The target is the ribosomal silencing factor RsfS from Alphaproteobacteria.

Target sequence: MHRLVMTSLDDDQAVEAVSIPLAGKSSIADYMVIASGRSTRQVASMATKLAEKIKAECGCIVRIEGLPAADWVLLDAGDIIIHLFRPEVRSFYNLERMWQFGEAPAASAATPQA

Starting nanobody, numbered sequentially along the chain: QVQLVESGGGSAQPGGSLRLSCAVSGSGFFILAMGWFRQAPGKQRELVARIRRGGGKTNYADSVKGRFTISRDNGWNTVYLQSNSLKPEDSAVYYCNVGVLLPDSGLLYEYWGQGTQVTVSS

Backbone model:
Amino acid sequence: MHRLVMTSLDDDQAVEAVSIPLAGKSSIADYMVIASGRSTRQVASMATKLAEKIKAECGCIVRIEGLPAADWVLLDAGDIIIHLFRPEVRSFYNLERMWQFGEAPAASAATPQA
Amino acid sequence: QVQLVESGGGSAQPGGSLRLSCAVSGSGFFILAMGWFRQAPGKQRELVARIRRGGGKTNYADSVKGRFTISRDNGWNTVYLQSNSLKPEDSAVYYCNVGVLLPDSGLLYEYWGQGTQVTVSS
Repeated sequence: MHRLVMTSLDDDQAVEAVSIPLAGKSSIADYMVIASGRSTRQVASMATKLAEKIKAECGCIVRIEGLPAADWVLLDAGDIIIHLFRPEVRSFYNLERMWQFGEAPAASAATPQA
Repeated sequence: QVQLVESGGGSAQPGGSLRLSCAVSGSGFFILAMGWFRQAPGKQRELVARIRRGGGKTNYADSVKGRFTISRDNGWNTVYLQSNSLKPEDSAVYYCNVGVLLPDSGLLYEYWGQGTQVTVSS
């Protein structure tokens, strides 16, 4: 699945596609992938093509949030969480810095002790 | 602003069954996964079962495969653990775990229930 995701984004000329392994950071997924499109149309096109390829090749239904506006699209493939952004939105959220440097909120005090 | 309410724990005989439930309420998040962990005294907390919303994948600890079944309601507001053929080694505090995306920040986050005791007497 991961190679399929990265290849599809590259084929669609995604800008600055980054893959972040989540081992040791979060158990929700195995990878977080972040990429940009130059327009909302490209972001939407990349999202729908990727979801179709994952369904066709892996048999997995991908959950998509953020259409049709497409300034930020989330694809939830279970094992891989994919964020597709317009560049200015990506810079605002700065997710790759947060996850690459281990500053993820897994140790946040916002959740009461279980 | 998430609230997890666990229920269905208690005592069982060996070979018996319990059905655990965890109701999730609140707003400001997208649910990505729900599951159950357990911790016996002196042991590390371990995954029992998880169901991922995307892809529909379920995972089970080897020690519960074929005996425990994870499920959820259609709205993803409640996760269940049907625990059959219970053994004394299944005795532990069981914790509901909910993995979310926080749309305001784009962050992944995990919420934990307070825990419910399961005791299987021999």

All structures here are predicted, and every binding outcome is computed from them rather than measured.

Would phenylalanine in place of the binder's Leu108 hurt how it sticks to the target?

Result: Yes, it's predicted to hurt. Leu108, in CDR3, rests against the target's hydrophobic Ile28, Met32 and Trp99. The ring is also hydrophobic, but the variant has no reliable pose to explain the loss. The starting design remains the baseline, the best so far, on which each step builds.

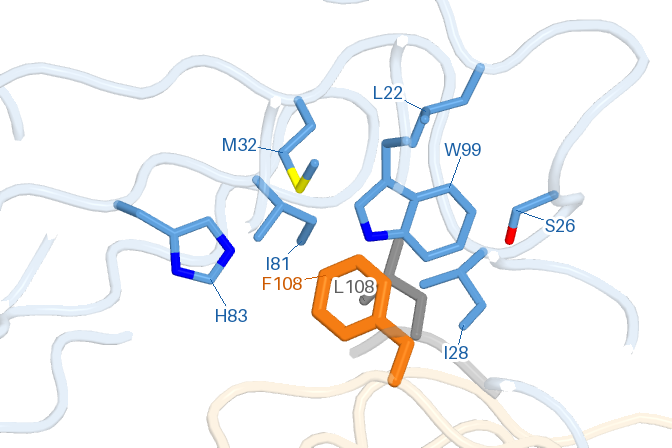
Phenylalanine at binder position 108 near target Ile28, Met32 and Trp99, with the old side chain gray, the new orange and the target blue. Throughout, dashed lines are the polar contacts of just the one model drawn; the description keeps to bonds found in a majority of the models.

What is the outcome for complex formation of asparagine in place of Gly99 and tryptophan in place of Leu108?

Result: Complex formation is predicted to be strongly disfavoured. Gly99 only grazes target Ile28, while Leu108 holds the hydrophobic patch. Both CDR3 mutations add bulk, but the pose becomes uncertain and neither can be blamed alone.

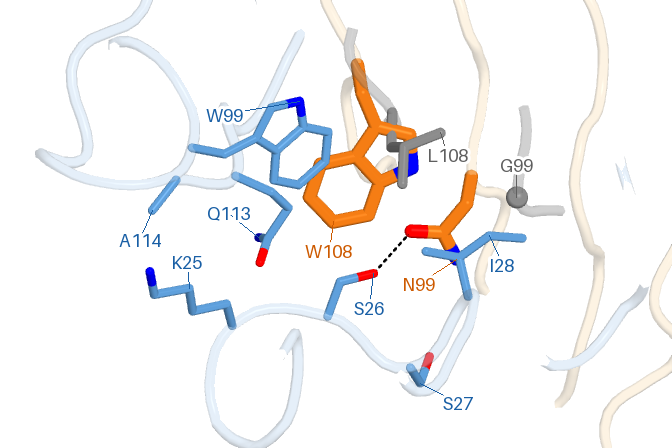
Asn99 and Trp108 of the binder near target Ser27, Ile28 and Trp99.

Is leucine in place of the binder's Gly106 likely to hurt the interaction?

Result: No, it should actually help. Glycine hardly reaches the target, whereas leucine nestles against its Trp72, His83, Phe85, Tyr93 and Leu95. Binder Leu101 also gains contact with Trp72 and His83. Covering this largely aromatic surface probably explains the gain, and Leu106 joins the baseline.

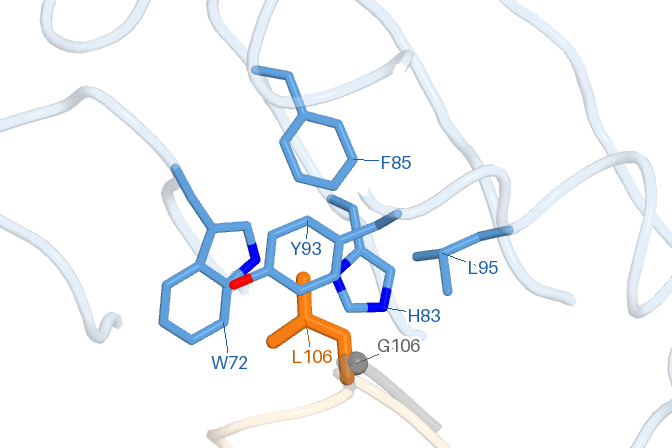
Leucine at binder position 106 among target Trp72, His83, Phe85, Tyr93 and Leu95.

Would a variant with glutamate in place of Gly99 and threonine in place of Tyr111 bind better or worse than the baseline?

Result: Much worse, by prediction, with no dependable pose. Gly99 only brushes target Ile28, and Tyr111 has no consistent target contact. The mutations may disturb the shape of CDR3, but the contacts offer no explanation.

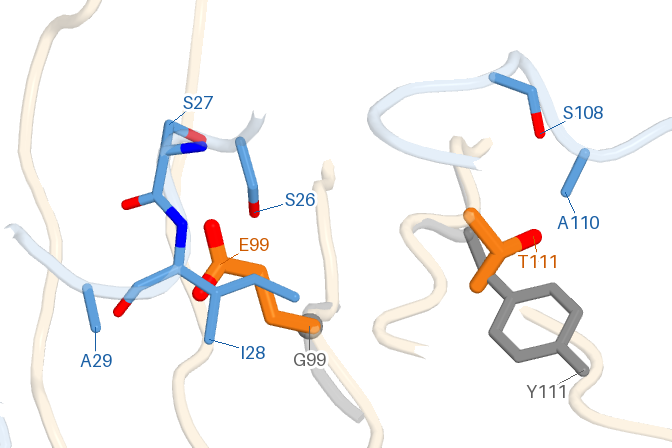
Binder Glu99 and Thr111, laid onto the earlier pose, near target Ser27, Ile28 and Ser108.

With Leu106 present, does phenylalanine in place of Leu108 favour binding or disfavour it?

Result: It is predicted to disfavour it strongly. The leucine sits against target Met32 and Trp99, and with the ring the binder again cannot be placed reliably. Leu106 is not enough to make this mutation work.

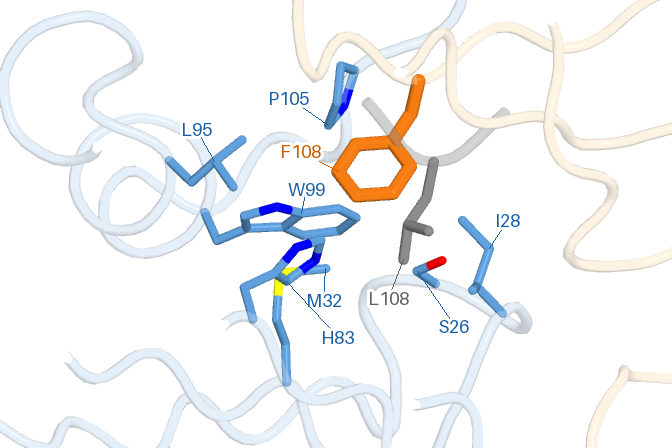
Phenylalanine at binder position 108 near target Met32, Leu95 and Trp99.

Are histidine in place of Arg53 and glycine in place of Tyr109 a help, a hindrance, or neither?

Result: A predicted hindrance. In CDR2, histidine keeps the contact with target Arg63 and removes a pairing of like charges. However, Gly109 gives up tyrosine's contact with target Ser108, and binder Leu106 loses target Leu95. The lost packing may outweigh any charge relief, though the mutations are not tested separately.

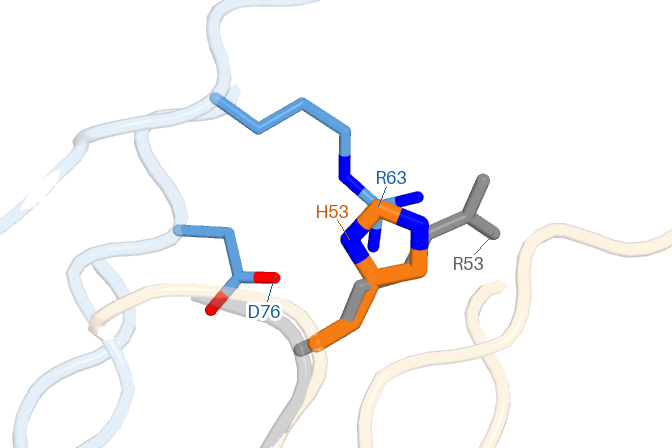
Histidine at binder position 53 beside target Arg63 and Asp76.

Would valine in place of the binder's Gly54 hurt how it sticks?

Result: Yes, it's expected to hurt. The backbone of Gly54 hydrogen-bonds to target Asp76. Valine instead lies against Asp76, Ala77 and Gly78, and that bond disappears, as do those from binder Ile31, Arg52 and Gly55 to target Arg63, Ser27 and Ile61, respectively. Here the added packing seems not to repay the lost bonds.

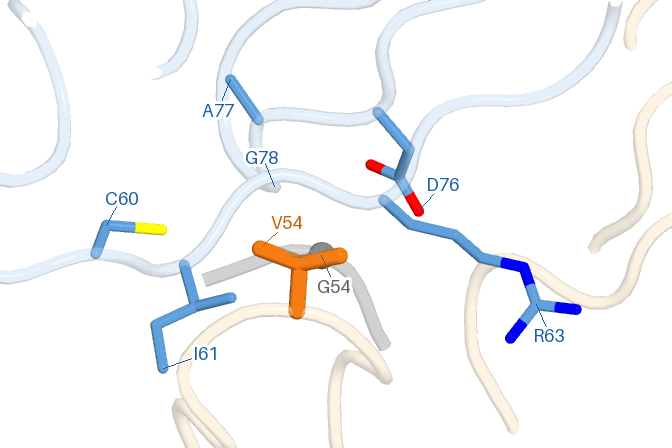
Valine at binder position 54 near target Asp76, Ala77 and Gly78.

What does tyrosine in place of the binder's Phe30 do to complex formation?

Result: It is predicted to leave it about unchanged. This CDR1 phenylalanine leans on target Glu65 and Trp72, while tyrosine only skims Arg63. The contacts do not show why that costs so little. The baseline keeps Phe30.

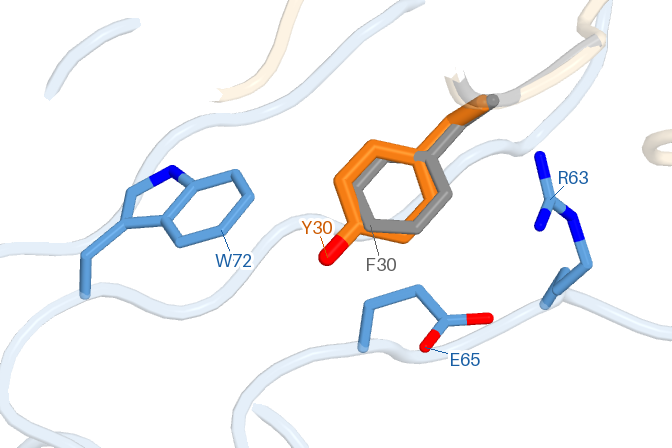
Tyrosine at binder position 30 near target Arg63, Glu65 and Trp72.

Are tyrosine in place of Phe30 and phenylalanine in place of Pro103 together likely to hurt the interaction?

Result: No, they should help. Tyr30 now lies against target Glu65, Leu74 and Asp76 and hydrogen-bonds to Asp76. Where proline barely meets target Tyr93, Phe103 packs against Trp72, the ring Phe30 leaves. Binder Ile31 loses its bond to target Arg63.

Since tyrosine alone is neutral, the gain appears to need Phe103, perhaps with the two rings sharing the surface. Both enter the baseline.

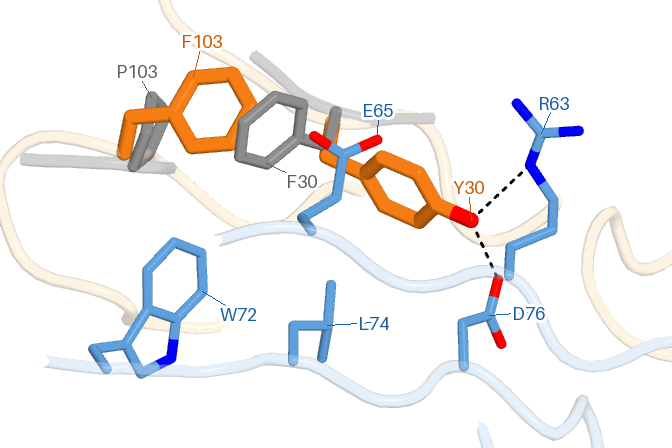
Binder Tyr30 and Phe103 with target Glu65, Trp72, Leu74 and Asp76.

Would a variant with lysine in place of Phe103 and tyrosine in place of Glu110 bind better or worse?

Result: Far worse than the baseline, as modelled. Lysine removes the ring against target Trp72, and tyrosine replaces a glutamate resting on target Ile28. No trustworthy pose emerges, and either mutation could be responsible.

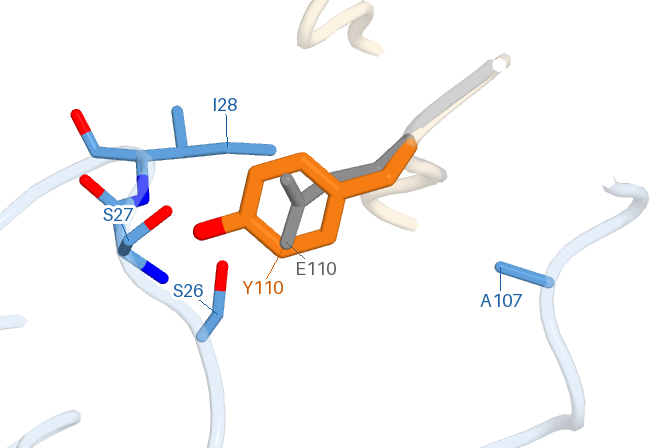
Tyrosine at binder position 110, laid onto the earlier pose, near target Ser26, Ser27 and Ile28.

Does glutamate in place of the binder's Arg52 favour binding or disfavour it?

Result: It heavily disfavours predicted binding, leaving the pose unresolved. Arg52 hydrogen-bonds to the backbone of target Ser27 and Ile28, touches Gly78 and forms a salt bridge with Asp79. Glutamate cannot donate those bonds and probably repels the aspartate.

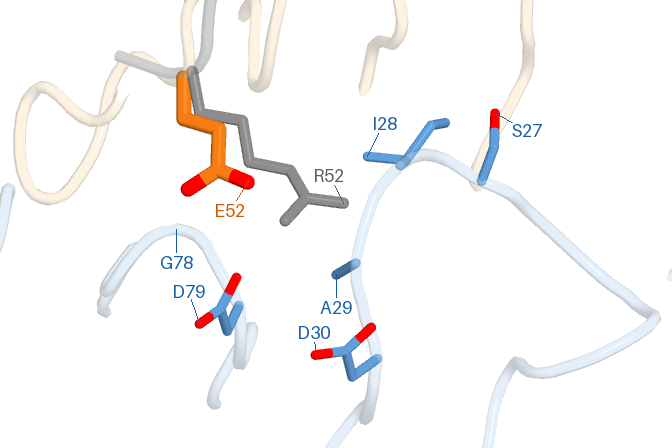
Glutamate at binder position 52 near target Ser27, Ile28 and Asp79.

What is your verdict on asparagine in place of the binder's Leu32: help, hindrance or neither?

Result: A major hindrance, by prediction. Leucine sits against target Ile28 and Ile81, which polar asparagine scarcely touches. The binder shifts, and its Tyr30 loses target Glu65, Leu74 and Asp76. Leucine's hydrophobic contact seems to keep CDR1 seated.

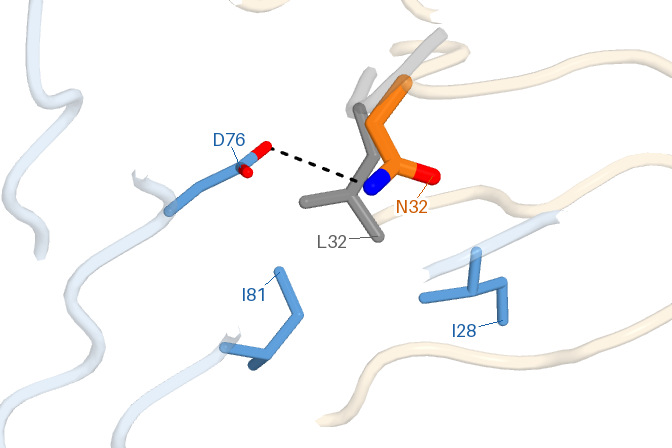
Asparagine at binder position 32 near target Ile28, Asp76 and Ile81.

Would threonine in place of the binder's Glu110 hurt how it sticks?

Result: Yes, it's predicted to hurt badly, and no convincing pose remains. Glutamate's modest contact with target Ile28 hardly explains so large a loss. Its length or charge may support the loop, which would also fit the result with tyrosine.

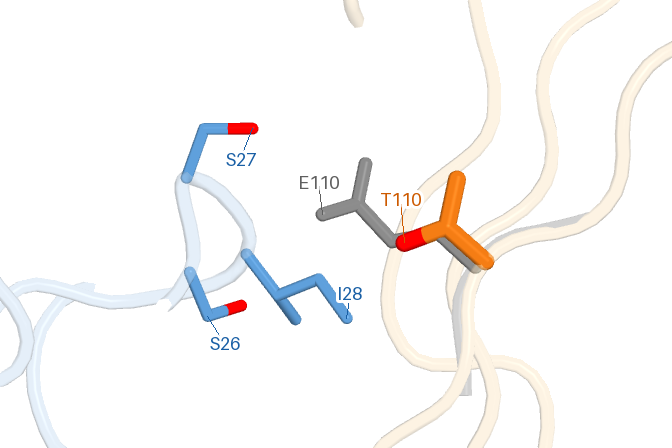
Threonine at binder position 110 near target Ser26, Ser27 and Ile28.

How do aspartate in place of Ser105 and phenylalanine in place of Leu108 affect complex formation?

Result: Complex formation is predicted to be strongly favoured. Phe108 keeps leucine's contacts with target Met32, Ile81 and Trp99 and adds Ser26 and Ile28. Asp105, like serine, only brushes target Tyr93 and Leu95. Binder Arg52 gains a salt bridge to target Asp76 but loses its bond to Ser27, and the backbone of binder Phe103 bonds to target Tyr93.

Phe108 alone fares poorly on earlier baselines, so it may need Asp105, the Tyr30 and Phe103 pair, or all three to settle the loop. Both mutations join the baseline.

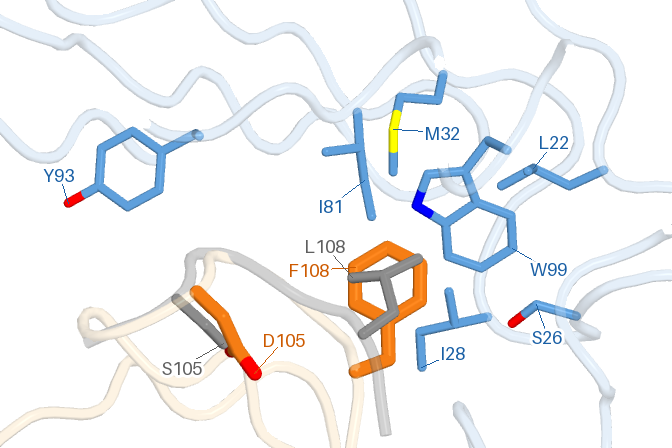
Binder Asp105 and Phe108 with target Ile28, Met32, Ile81, Tyr93 and Trp99.

Is arginine in place of the binder's Gly55 likely to hurt the interaction?

Result: Yes, it likely hurts a great deal. Gly55 makes a backbone-to-backbone hydrogen bond with target Ile61. Arginine trades this for contact with Cys60 and Gly78, while binder Arg52 loses target Asp76 and Gly78. The long side chain probably displaces this CDR2 turn.

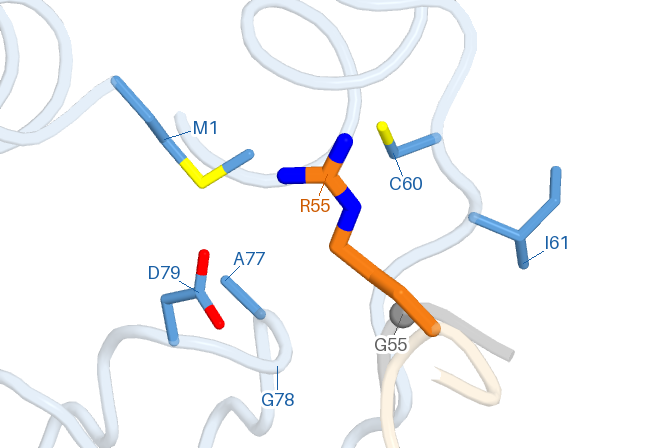
Arginine at binder position 55 near target Cys60, Ile61 and Gly78.

Would a variant with valine in place of Gly54 and tyrosine in place of Asp104 bind better or worse?

Result: Neither; it is predicted to be about the same. Valine touches target Arg63, Asp76, Ala77 and Gly78, again at the cost of the backbone bonds to Asp76 and Ile61. Tyr104, like aspartate, barely reaches target Tyr93. Either tyrosine or the newer baseline may offset valine's earlier cost, and neither mutation is kept.

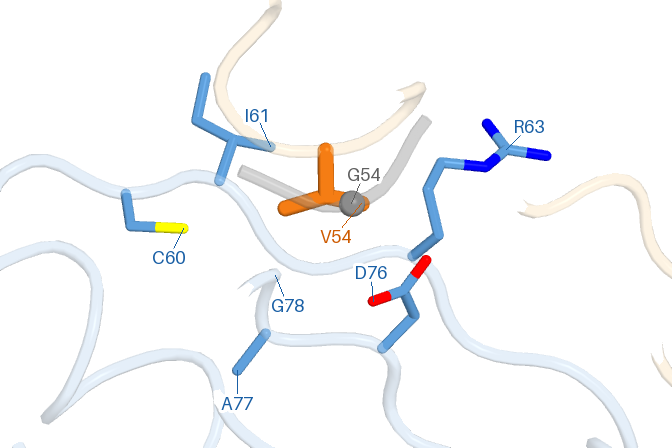
Valine at binder position 54 near target Arg63, Asp76, Ala77 and Gly78.

The best design carries Tyr30, Phe103, Asp105, Leu106 and Phe108. It has a confidently modelled interface and is predicted to bind far better than the starting nanobody.

Final sequence: QVQLVESGGGSAQPGGSLRLSCAVSGSGFYILAMGWFRQAPGKQRELVARIRRGGGKTNYADSVKGRFTISRDNGWNTVYLQSNSLKPEDSAVYYCNVGVLLFDDLLFYEYWGQGTQVTVSS

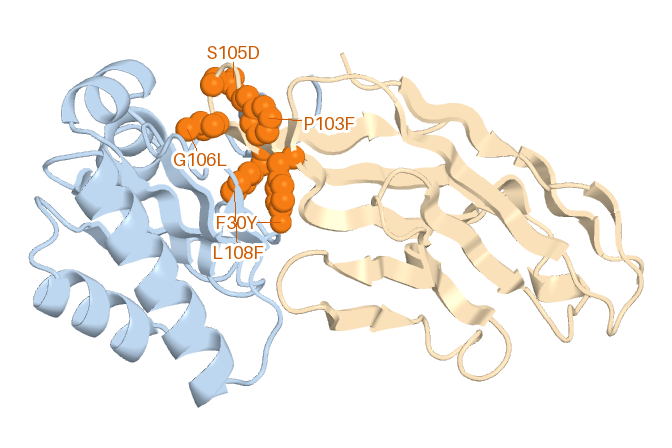
The final complex, with the target pale blue, the binder pale orange and the mutated side chains as orange spheres.

The predictions favour a binder that covers two hydrophobic patches with CDR3. Leu106 and Phe103 serve the one around target Trp72 and Tyr93. Phe108 serves the one around target Ile28, Met32, Ile81 and Trp99, though it pays off only alongside the other retained mutations. In CDR1, they favour hydrophobic Leu32 against target Ile28 and, with Phe103 present, Tyr30 bonding to target Asp76. In CDR2, they favour positive Arg52 facing the target's aspartates, and glycines at 54 and 55 whose backbones bond to target Asp76 and Ile61.

In the binder, they argue against a negative charge at 52, a polar residue at 32, bulk at 55 and replacing Glu110. Changing Gly99 also looks risky, although it is tested only in pairs.